# A helical minibinder against nicotinate-nucleotide adenylyltransferase

The binder covered a patch of helices and loops on a probable nicotinate-nucleotide adenylyltransferase from Enterobacteriaceae. Leucine, proline, threonine and tryptophan side chains offered surface to pack against, while glutamate and arginine offered partners for salt bridges. All structures and binding effects described here were computed, not observed in experiments.

Target sequence: MHEEILIAFYGGTFDPIHYGHLKSVIALSQFIKLQKVIFLLNQFPAHRPQPVASFQQRLMSIRLAISELSDSLFYLDKSECREEMPSYIVETFELLRSKYGSSIPLAFILGEDSLLTLPQWHRGLELLTLCHLLVCTRPGYDNWRVSYVNNKRWLNNRLTFDPQLIYKQPAGLIYCAPTPKLPISSSQIRERYRHGRSCRGLLPSSVQDYIDSQRLYR

Starting binder sequence: MYTKEERILAQKAQVIIDIMEYEGIPLTEETILEEAKKRAKRIKDEKVYERFLEILREVMEERLREDQ

Folding the sequences together gives this model.
Amino acid sequence: MHEEILIAFYGGTFDPIHYGHLKSVIALSQFIKLQKVIFLLNQFPAHRPQPVASFQQRLMSIRLAISELSDSLFYLDKSECREEMPSYIVETFELLRSKYGSSIPLAFILGEDSLLTLPQWHRGLELLTLCHLLVCTRPGYDNWRVSYVNNKRWLNNRLTFDPQLIYKQPAGLIYCAPTPKLPISSSQIRERYRHGRSCRGLLPSSVQDYIDSQRLYR
Amino acid sequence: MYTKEERILAQKAQVIIDIMEYEGIPLTEETILEEAKKRAKRIKDEKVYERFLEILREVMEERLREDQ
Repeated sequence: MHEEILIAFYGGTFDPIHYGHLKSVIALSQFIKLQKVIFLLNQFPAHRPQPVASFQQRLMSIRLAISELSDSLFYLDKSECREEMPSYIVETFELLRSKYGSSIPLAFILGEDSLLTLPQWHRGLELLTLCHLLVCTRPGYDNWRVSYVNNKRWLNNRLTFDPQLIYKQPAGLIYCAPTPKLPISSSQIRERYRHGRSCRGLLPSSVQDYIDSQRLYR
Repeated sequence: MYTKEERILAQKAQVIIDIMEYEGIPLTEETILEEAKKRAKRIKDEKVYERFLEILREVMEERLREDQ
């Protein structure tokens, strides 16, 4: 009996973490077997405004979310979520690749919107030499394949809808899963808190309690 | 025919070639060496790096034949 080994990482600012993040990855796990998903929390996201919540507040929110779900899918590893970690995801994956070796499939989970901006990230396309990309669907990105296919060999040469191909090589493929298009964003949640609106059902209740206790996003 | 280890190197080489095409960098002997210095510098074993360069050249040559 052979084992299919795939270590997946979910990177983001998570300001805050919400069900758009969590439920999308749970749905992804129904299309490709993920034994675990490890959060990568970025202190200073490239090409984005500085987070409103501190690194420690965002880290605690993730811990609370994982604990509330009682799910064995999500992990938060101190060695993978340190404040001194590199600012850019490619540098993080250089370290992860060194840690796990050249043969084990590694993957980075991202949304369709992020995938389309990959070439603009710091050494963005090089990420494909280090890991696979597992892509979750997002609202408003229904036709991007038609718009980009002819001009984008970096995308066309690696796009797959067969999850079994991911296990056969360590990096370089882009797997797109038809995950639910959940209309939940961190900015939506931050705006709701700013105006005193309920966030019930948008993120775990323990995370909501923590946000209240910290007086965040007001 | 590539060994298992060489297939891993070949997959990295294919990504580098795709990046070069995206960025508009012509595929030549000189340019692939320059891009390997930038994008494969973490291959520290000298013998593995030399083999990687051979594979990178082979991938480039195949891509040039396909584009004819």

The binder had 68 residues; every residue named here with a higher number belongs to the target. Binder helix 1 supplied most of the interface, setting K12 against T129, V15 against L128 and T129, I19 against L125 and E126, and Y22 against P119, L125 and W154. Helix 2, the loop after it and the C-terminal tail added contacts. Each variant was made from the best design so far and compared with it.

## Helix 1 and the charged flanks

The first variant, K to N at position 12 with I to F at position 19, likely disfavored complex formation by a wide margin. The binder could no longer be placed reliably, so its new contacts were unknown. A phenyl ring may have been too bulky where I19 met L125 and E126, or asparagine may have covered T129 poorly. The starting design was kept.

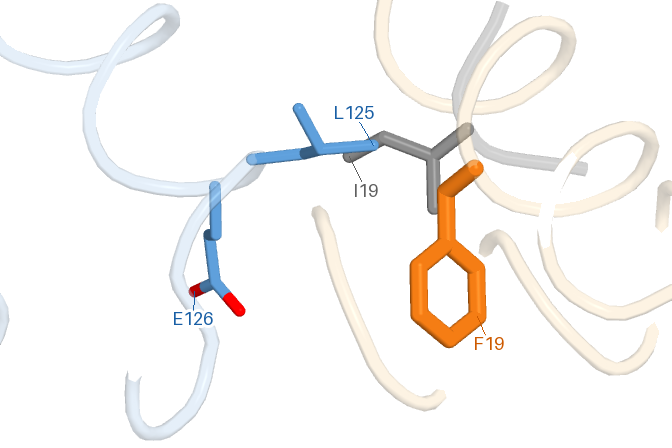
I to F at position 19 near L125 and E126, with the old side chain gray, the new one orange and the target residues blue. Throughout, dashed lines are the polar contacts of just the one model drawn; some don't hold up in repeat predictions, and the text doesn't count them.

Basically, R to K at position 63 with D to P at position 67 pushed predicted binding downward. R63, on helix 3, had sat near the like charge of target R153, while D67 in the tail had formed a salt bridge with that arginine. No dependable structure emerged, but keeping the positive charge while removing the negative one plausibly worsened the balance there.

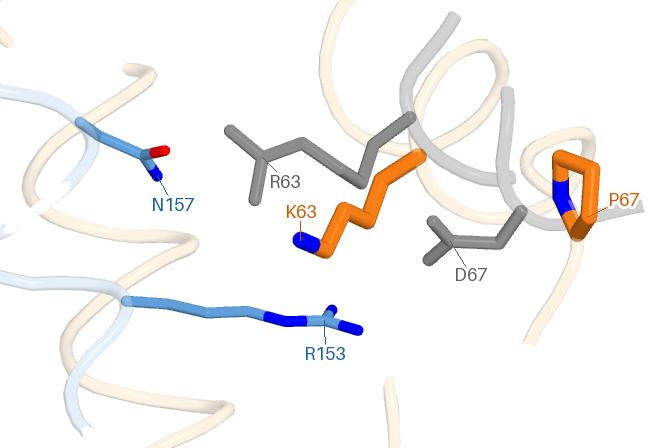
R to K at position 63 and D to P at position 67, with target R153 and N157.

Following I to L at position 19 and R to Y at position 39, the complex showed severely impaired binding in the prediction. Both original residues had touched target E126, and R39, on helix 2, had paired with its charge. Tyrosine cannot form that salt bridge, although with the binder's placement uncertain, the loss could not be divided between the mutations.

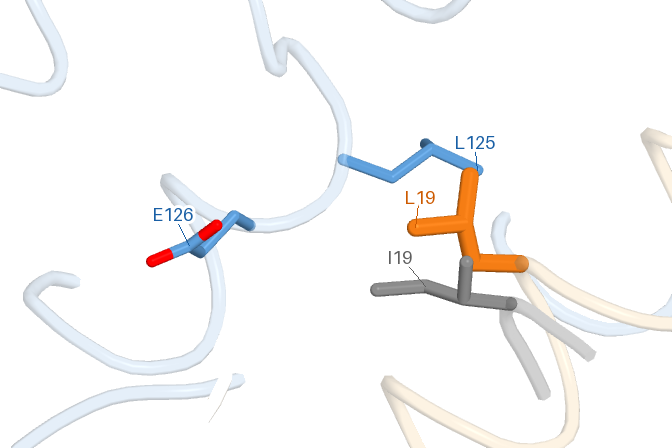
I to L at position 19, with target L125 and E126.

Y to M at position 22 with R to H at position 39 likely disfavored complex formation strongly. The Y22 ring had lain against P119, L125 and W154, and proline and tryptophan both make good partners for an aromatic face. The new geometry was unresolved. Flexible methionine may have replaced the ring poorly, and short, mostly neutral histidine may have given up the pairing with E126.

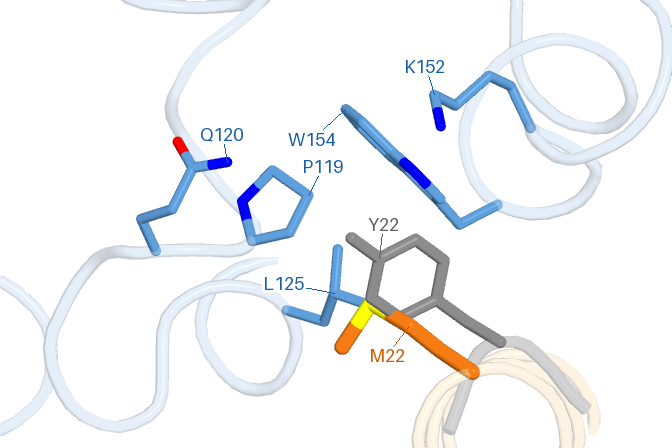
Y to M at position 22, with target P119, L125 and W154.

## Around target L128 and T129

Q to V at position 11 pushed computed binding downward. Q11, on helix 1, had rested against Q169 in a target loop, whereas valine yielded no trustworthy arrangement. Valine is shorter, has no side-chain hydrogen bonding and suits a helix less well, any of which could have mattered.

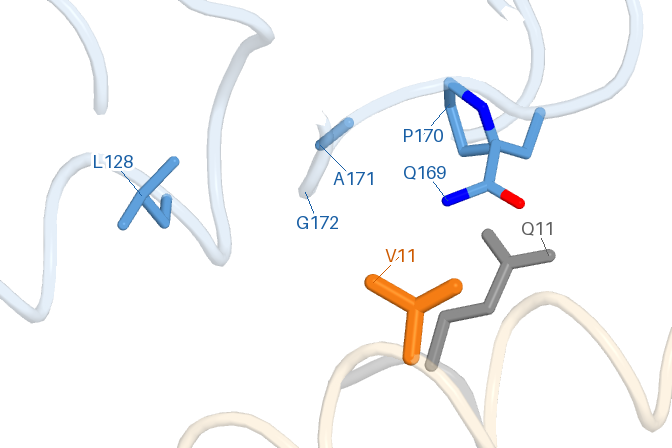
Q to V at position 11, with target L128 and Q169 to G172.

After V to F at position 15 and R to Y at position 42, predicted binding was greatly impaired. V15 had nestled against L128 and T129, while R42, in the loop after helix 2, had touched E94 and hydrogen-bonded to S98. Crowding by phenylalanine in the middle of the binding helix was a reasonable suspicion, but there was no reliable structure to check it against.

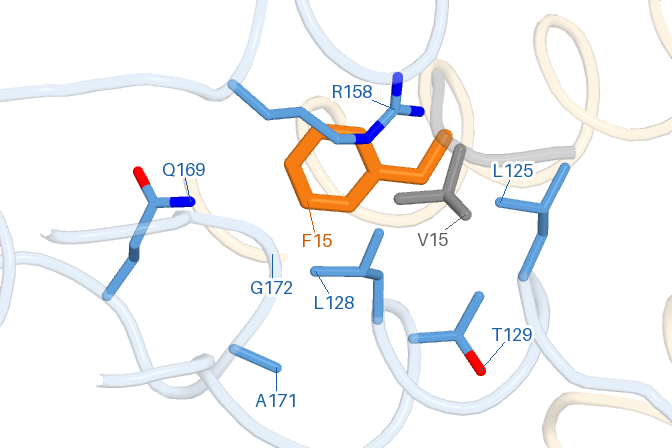
V to F at position 15, with target L125, L128, T129 and R158.

Together, Q to W at position 14, V to N at position 15 and R to K at position 42 likely made complex formation much less favorable. Q14 had only grazed target R158. The new contacts could not be established, but asparagine put a polar amide where valine had met L128, which may have been costly. The added tryptophan and the shorter reach of lysine could also have contributed.

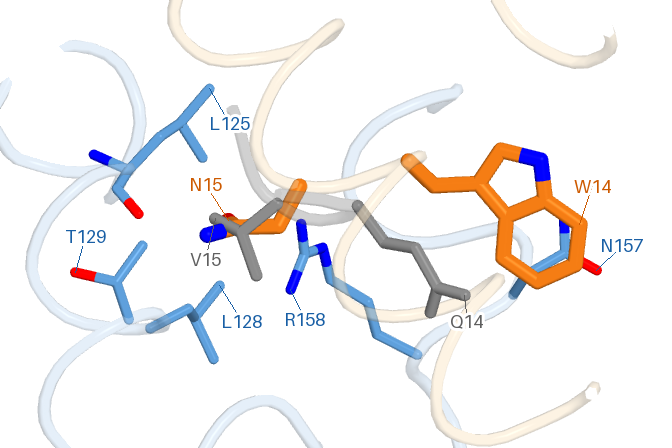
V to N at position 15 and Q to W at position 14, with target L128, T129 and R158.

On its own, R to Y at position 42 moved predicted binding essentially nowhere. Tyrosine traded the contacts with E94 and S98 for packing against L130, and binder K12 lost touch with T129. This tolerance suggested that phenylalanine at position 15 had been the main problem in the earlier pair. The starting design remained the best so far.

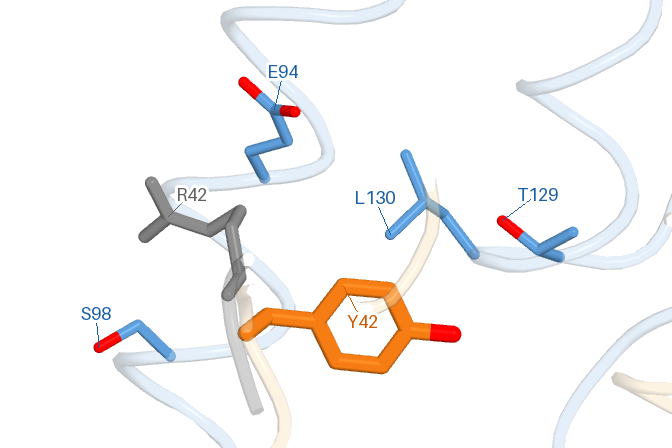
R to Y at position 42, with target E94, S98, T129 and L130.

Following K to H at position 12, the complex showed greatly improved predicted binding. Histidine lay against T129, as lysine had. Elsewhere, binder R42 left E94, hydrogen-bonded to the backbone of T129 and settled against L130. A compact, largely neutral ring may have fitted T129 better and let the arginine approach, an effect that need not extend to other neutral residues such as asparagine. H12 was carried forward.

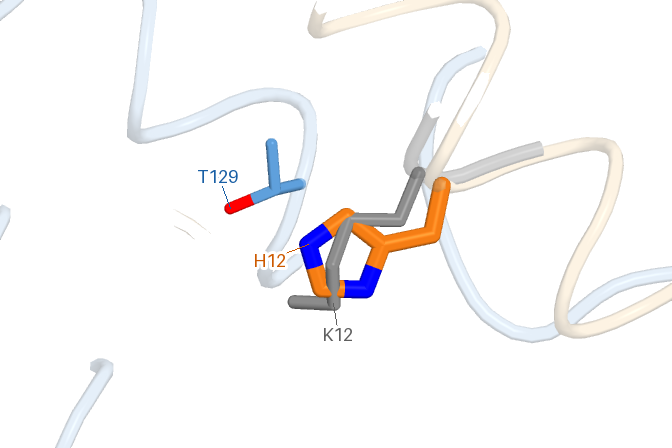
K to H at position 12, with target T129.

The combination of Q to G at position 11, R to Y at position 42 and D to N at position 67 likely disfavored complex formation heavily. In the H12 design, Q11 had hydrogen-bonded to the backbones of L128 and A171 and fitted against A171 and G172; glycine merely brushed R158. Tyrosine found no stable partner in place of T129 and L130, and N67 reduced the salt bridge with R153 to a hydrogen bond. Arginine at position 42, replaceable earlier, may have mattered more in its new role, though this variant did not isolate it.

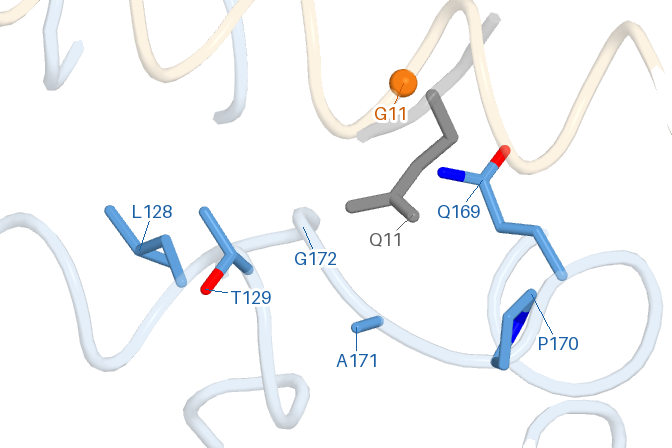
Q to G at position 11, with target L128, A171 and G172.

## Along the binding face of helix 1

Basically, I to L at position 19 pushed predicted binding far downward. Leucine kept the contact with L125 but lost that with E126, and binder R42 came away from L130. New contacts from binder Q14 and V15 to R158 evidently did not compensate. Since these side chains are isomers, the position seemed to need the shape of isoleucine, branched close to the backbone, as well as its hydrophobicity.

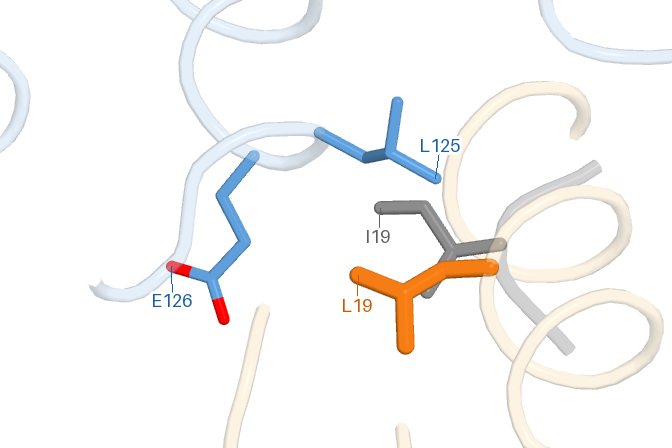
I to L at position 19, with target L125 and E126.

Following Q to H at position 11, computed binding was about unchanged. Histidine gave up the backbone hydrogen bonds to L128 and A171, but leaned on Q169 and hydrogen-bonded to it. One polar attachment apparently stood in for another, which valine and glycine could not have offered. The best design so far kept Q11.

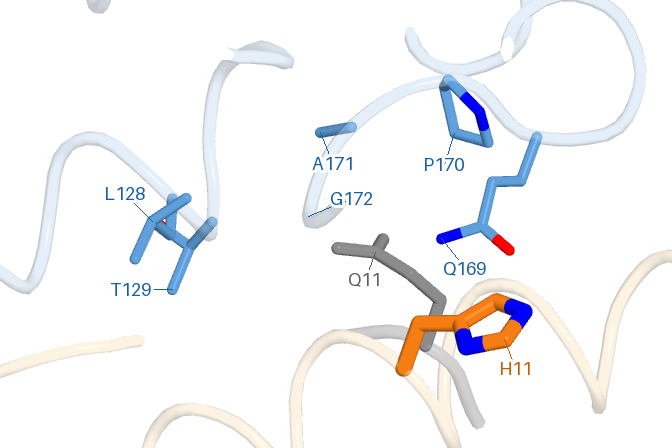
Q to H at position 11, with target L128, Q169 and A171.

D to P at position 18, I to V at position 19 and R to W at position 39 likely disfavored complex formation to a large degree. D18 had touched W154, hydrogen-bonded to N157 and formed a salt bridge with R158. No credible bound arrangement was found. Proline probably disturbed helix 1, while valine offered L125 less surface and tryptophan offered E126 no charge.

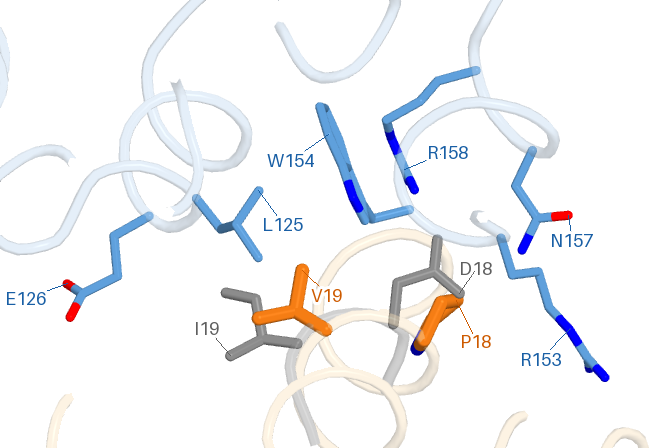
D to P at position 18 and I to V at position 19, overlaid on the earlier design's pose, with target L125, E126, W154 and R158.

Q to E at position 11, D to E at position 18 and Y to S at position 22 drove expected binding sharply downward. Where the binder sat became uncertain. Serine was presumably too small to replace the ring against P119, L125 and W154. In addition, glutamate at position 11 could not donate hydrogen bonds as glutamine could, and the longer acid at position 18 may have met R158 differently.

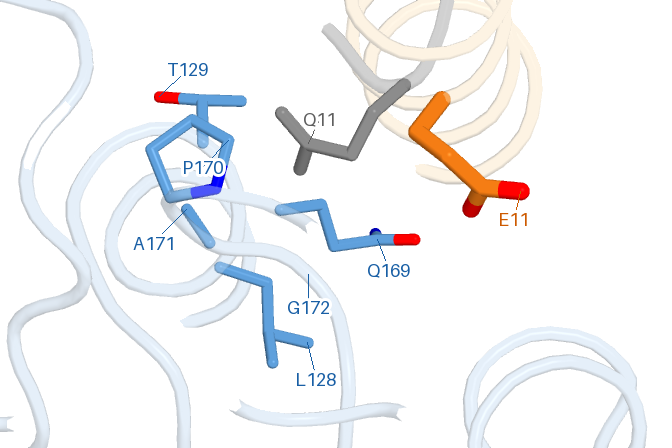
Q to E at position 11, with target L128, A171 and G172.

## Target R153, R158 and the neighboring nonpolar patch

Following Q to N at position 11, E to D at position 21 and E to K at position 50, the complex showed improved predicted binding. The shorter amide of N11 hydrogen-bonded to R158 instead of the L128 and A171 backbones. D21 only skimmed R153, where E21 had made a salt bridge, and position 50, on helix 3, had no persistent target contact before or after. These contacts did not clearly explain the gain. All three mutations were carried forward.

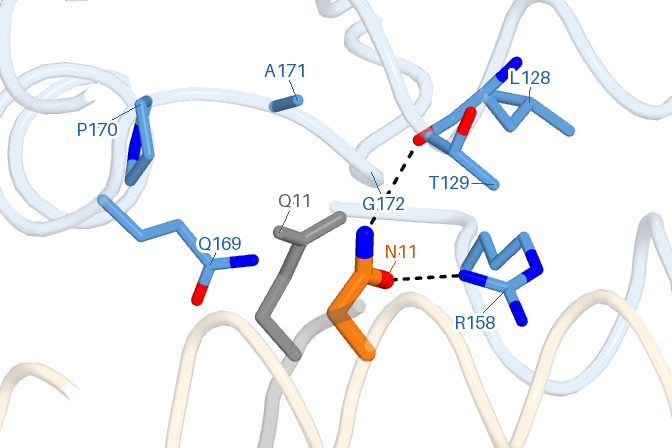
Q to N at position 11, with target L128, R158 and A171.

I to L at position 8, H to S at position 12 and V to D at position 15 likely worked strongly against complex formation. I8 had rested on P170, H12 on T129, and V15 on L128, T129 and R158; their replacements could not be located with confidence. Burying a carboxylate against leucine may have cost more than nearby R158 could repay, and serine removed the histidine that had helped earlier.

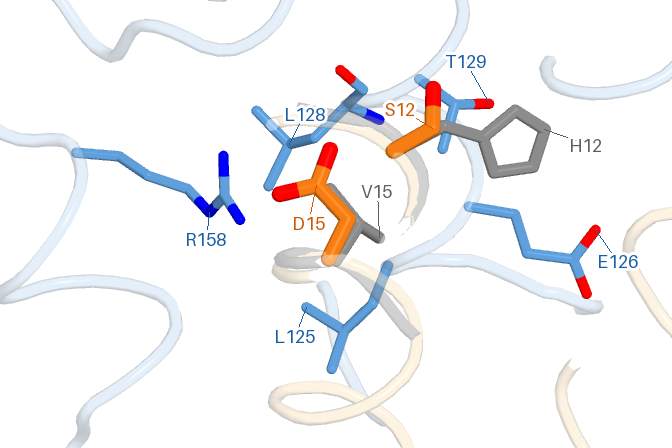
V to D at position 15 and H to S at position 12, overlaid on the earlier design's pose, with target L128, T129 and R158.

V to D at position 15, Y to I at position 22 and D to E at position 67 pushed modelled binding steeply downward. In the best design so far, Y22 had touched P119 and L125 and hydrogen-bonded to Q120, while D67 paired with R153. The variant gave no reliable structure. Because glutamate preserved the tail's charge, suspicion fell mainly on the acid at position 15 and the missing ring at position 22.

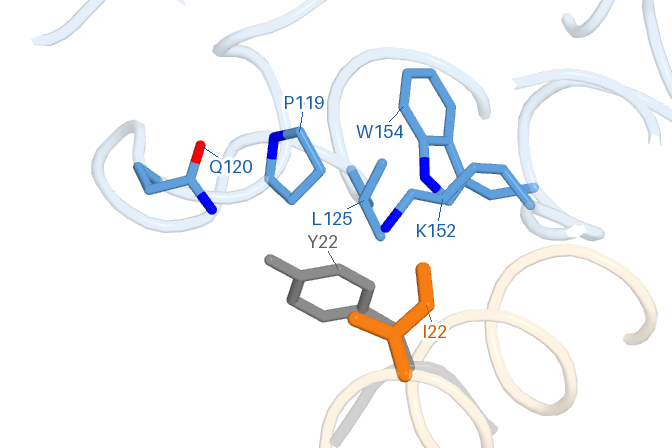
Y to I at position 22, overlaid on the earlier design's pose, with target P119, Q120 and L125.

Following D to Q at position 18 and D to N at position 67, the complex was predicted to bind better. Q18 stayed against W154, lost the hydrogen bond to N157, and held R158 by a hydrogen bond in place of a salt bridge. N67 let go of R153, but binder E66 took over that salt bridge, while Y22 slipped off L125. The handover may have cushioned the loss of D67, and a neutral amide may have been cheaper to bury beside W154, though neither mutation was tested alone. Both were kept.

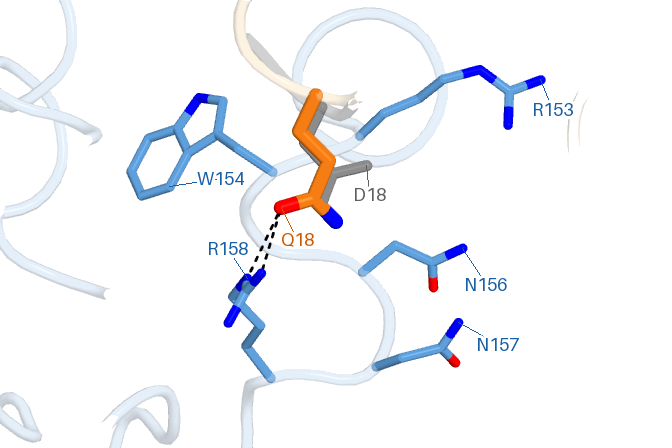
D to Q at position 18, with target W154, N157 and R158.

## The whole interface

That last variant was the best overall, with predicted binding far better than the start's and a confidently modelled interface. It differed from the start in carrying N11, H12, Q18, D21, K50 and N67.

Final binder sequence: MYTKEERILANHAQVIIQIMDYEGIPLTEETILEEAKKRAKRIKDEKVYKRFLEILREVMEERLRENQ

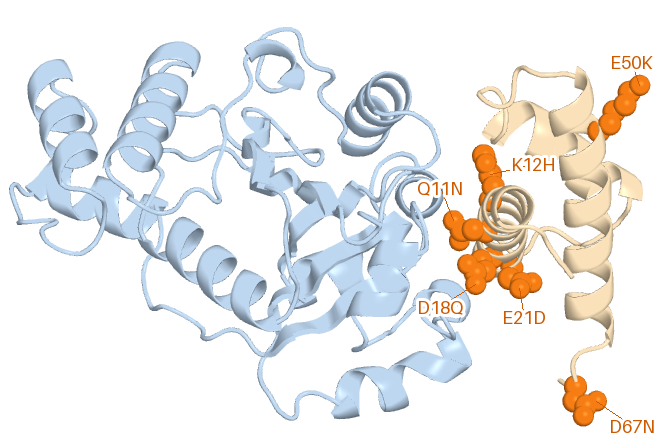
The final complex, with the target pale blue, the binder pale orange and the side chains that differ from the start as orange spheres.

The predictions favored a binder whose first helix fitted closely against the target: small, nonpolar valine at position 15 for L128 and T129, isoleucine at position 19 for L125, and tyrosine at position 22 for P119. Histidine at position 12, against T129, gave the only gain traceable to a single mutation. The evidence for I19 was also direct, whereas that for V15 and Y22 came from combined mutations.

Around this core, the predictions favored hydrogen-bonding side chains at positions 11 and 18, with neutral amides facing R158 in the best design. That design also kept arginine at position 39 for E126, arginine at position 42 for T129 and L130, and an acidic tail residue within reach of R153, although individual salt bridges to R153 and R158 appeared dispensable.

The changes to avoid, by these predictions, were leucine at position 19 and valine at position 11. With less certainty, they also included bulky, polar or charged residues at position 15, loss of the ring at position 22 or the charge at position 39, and glycine or proline within the binding helix.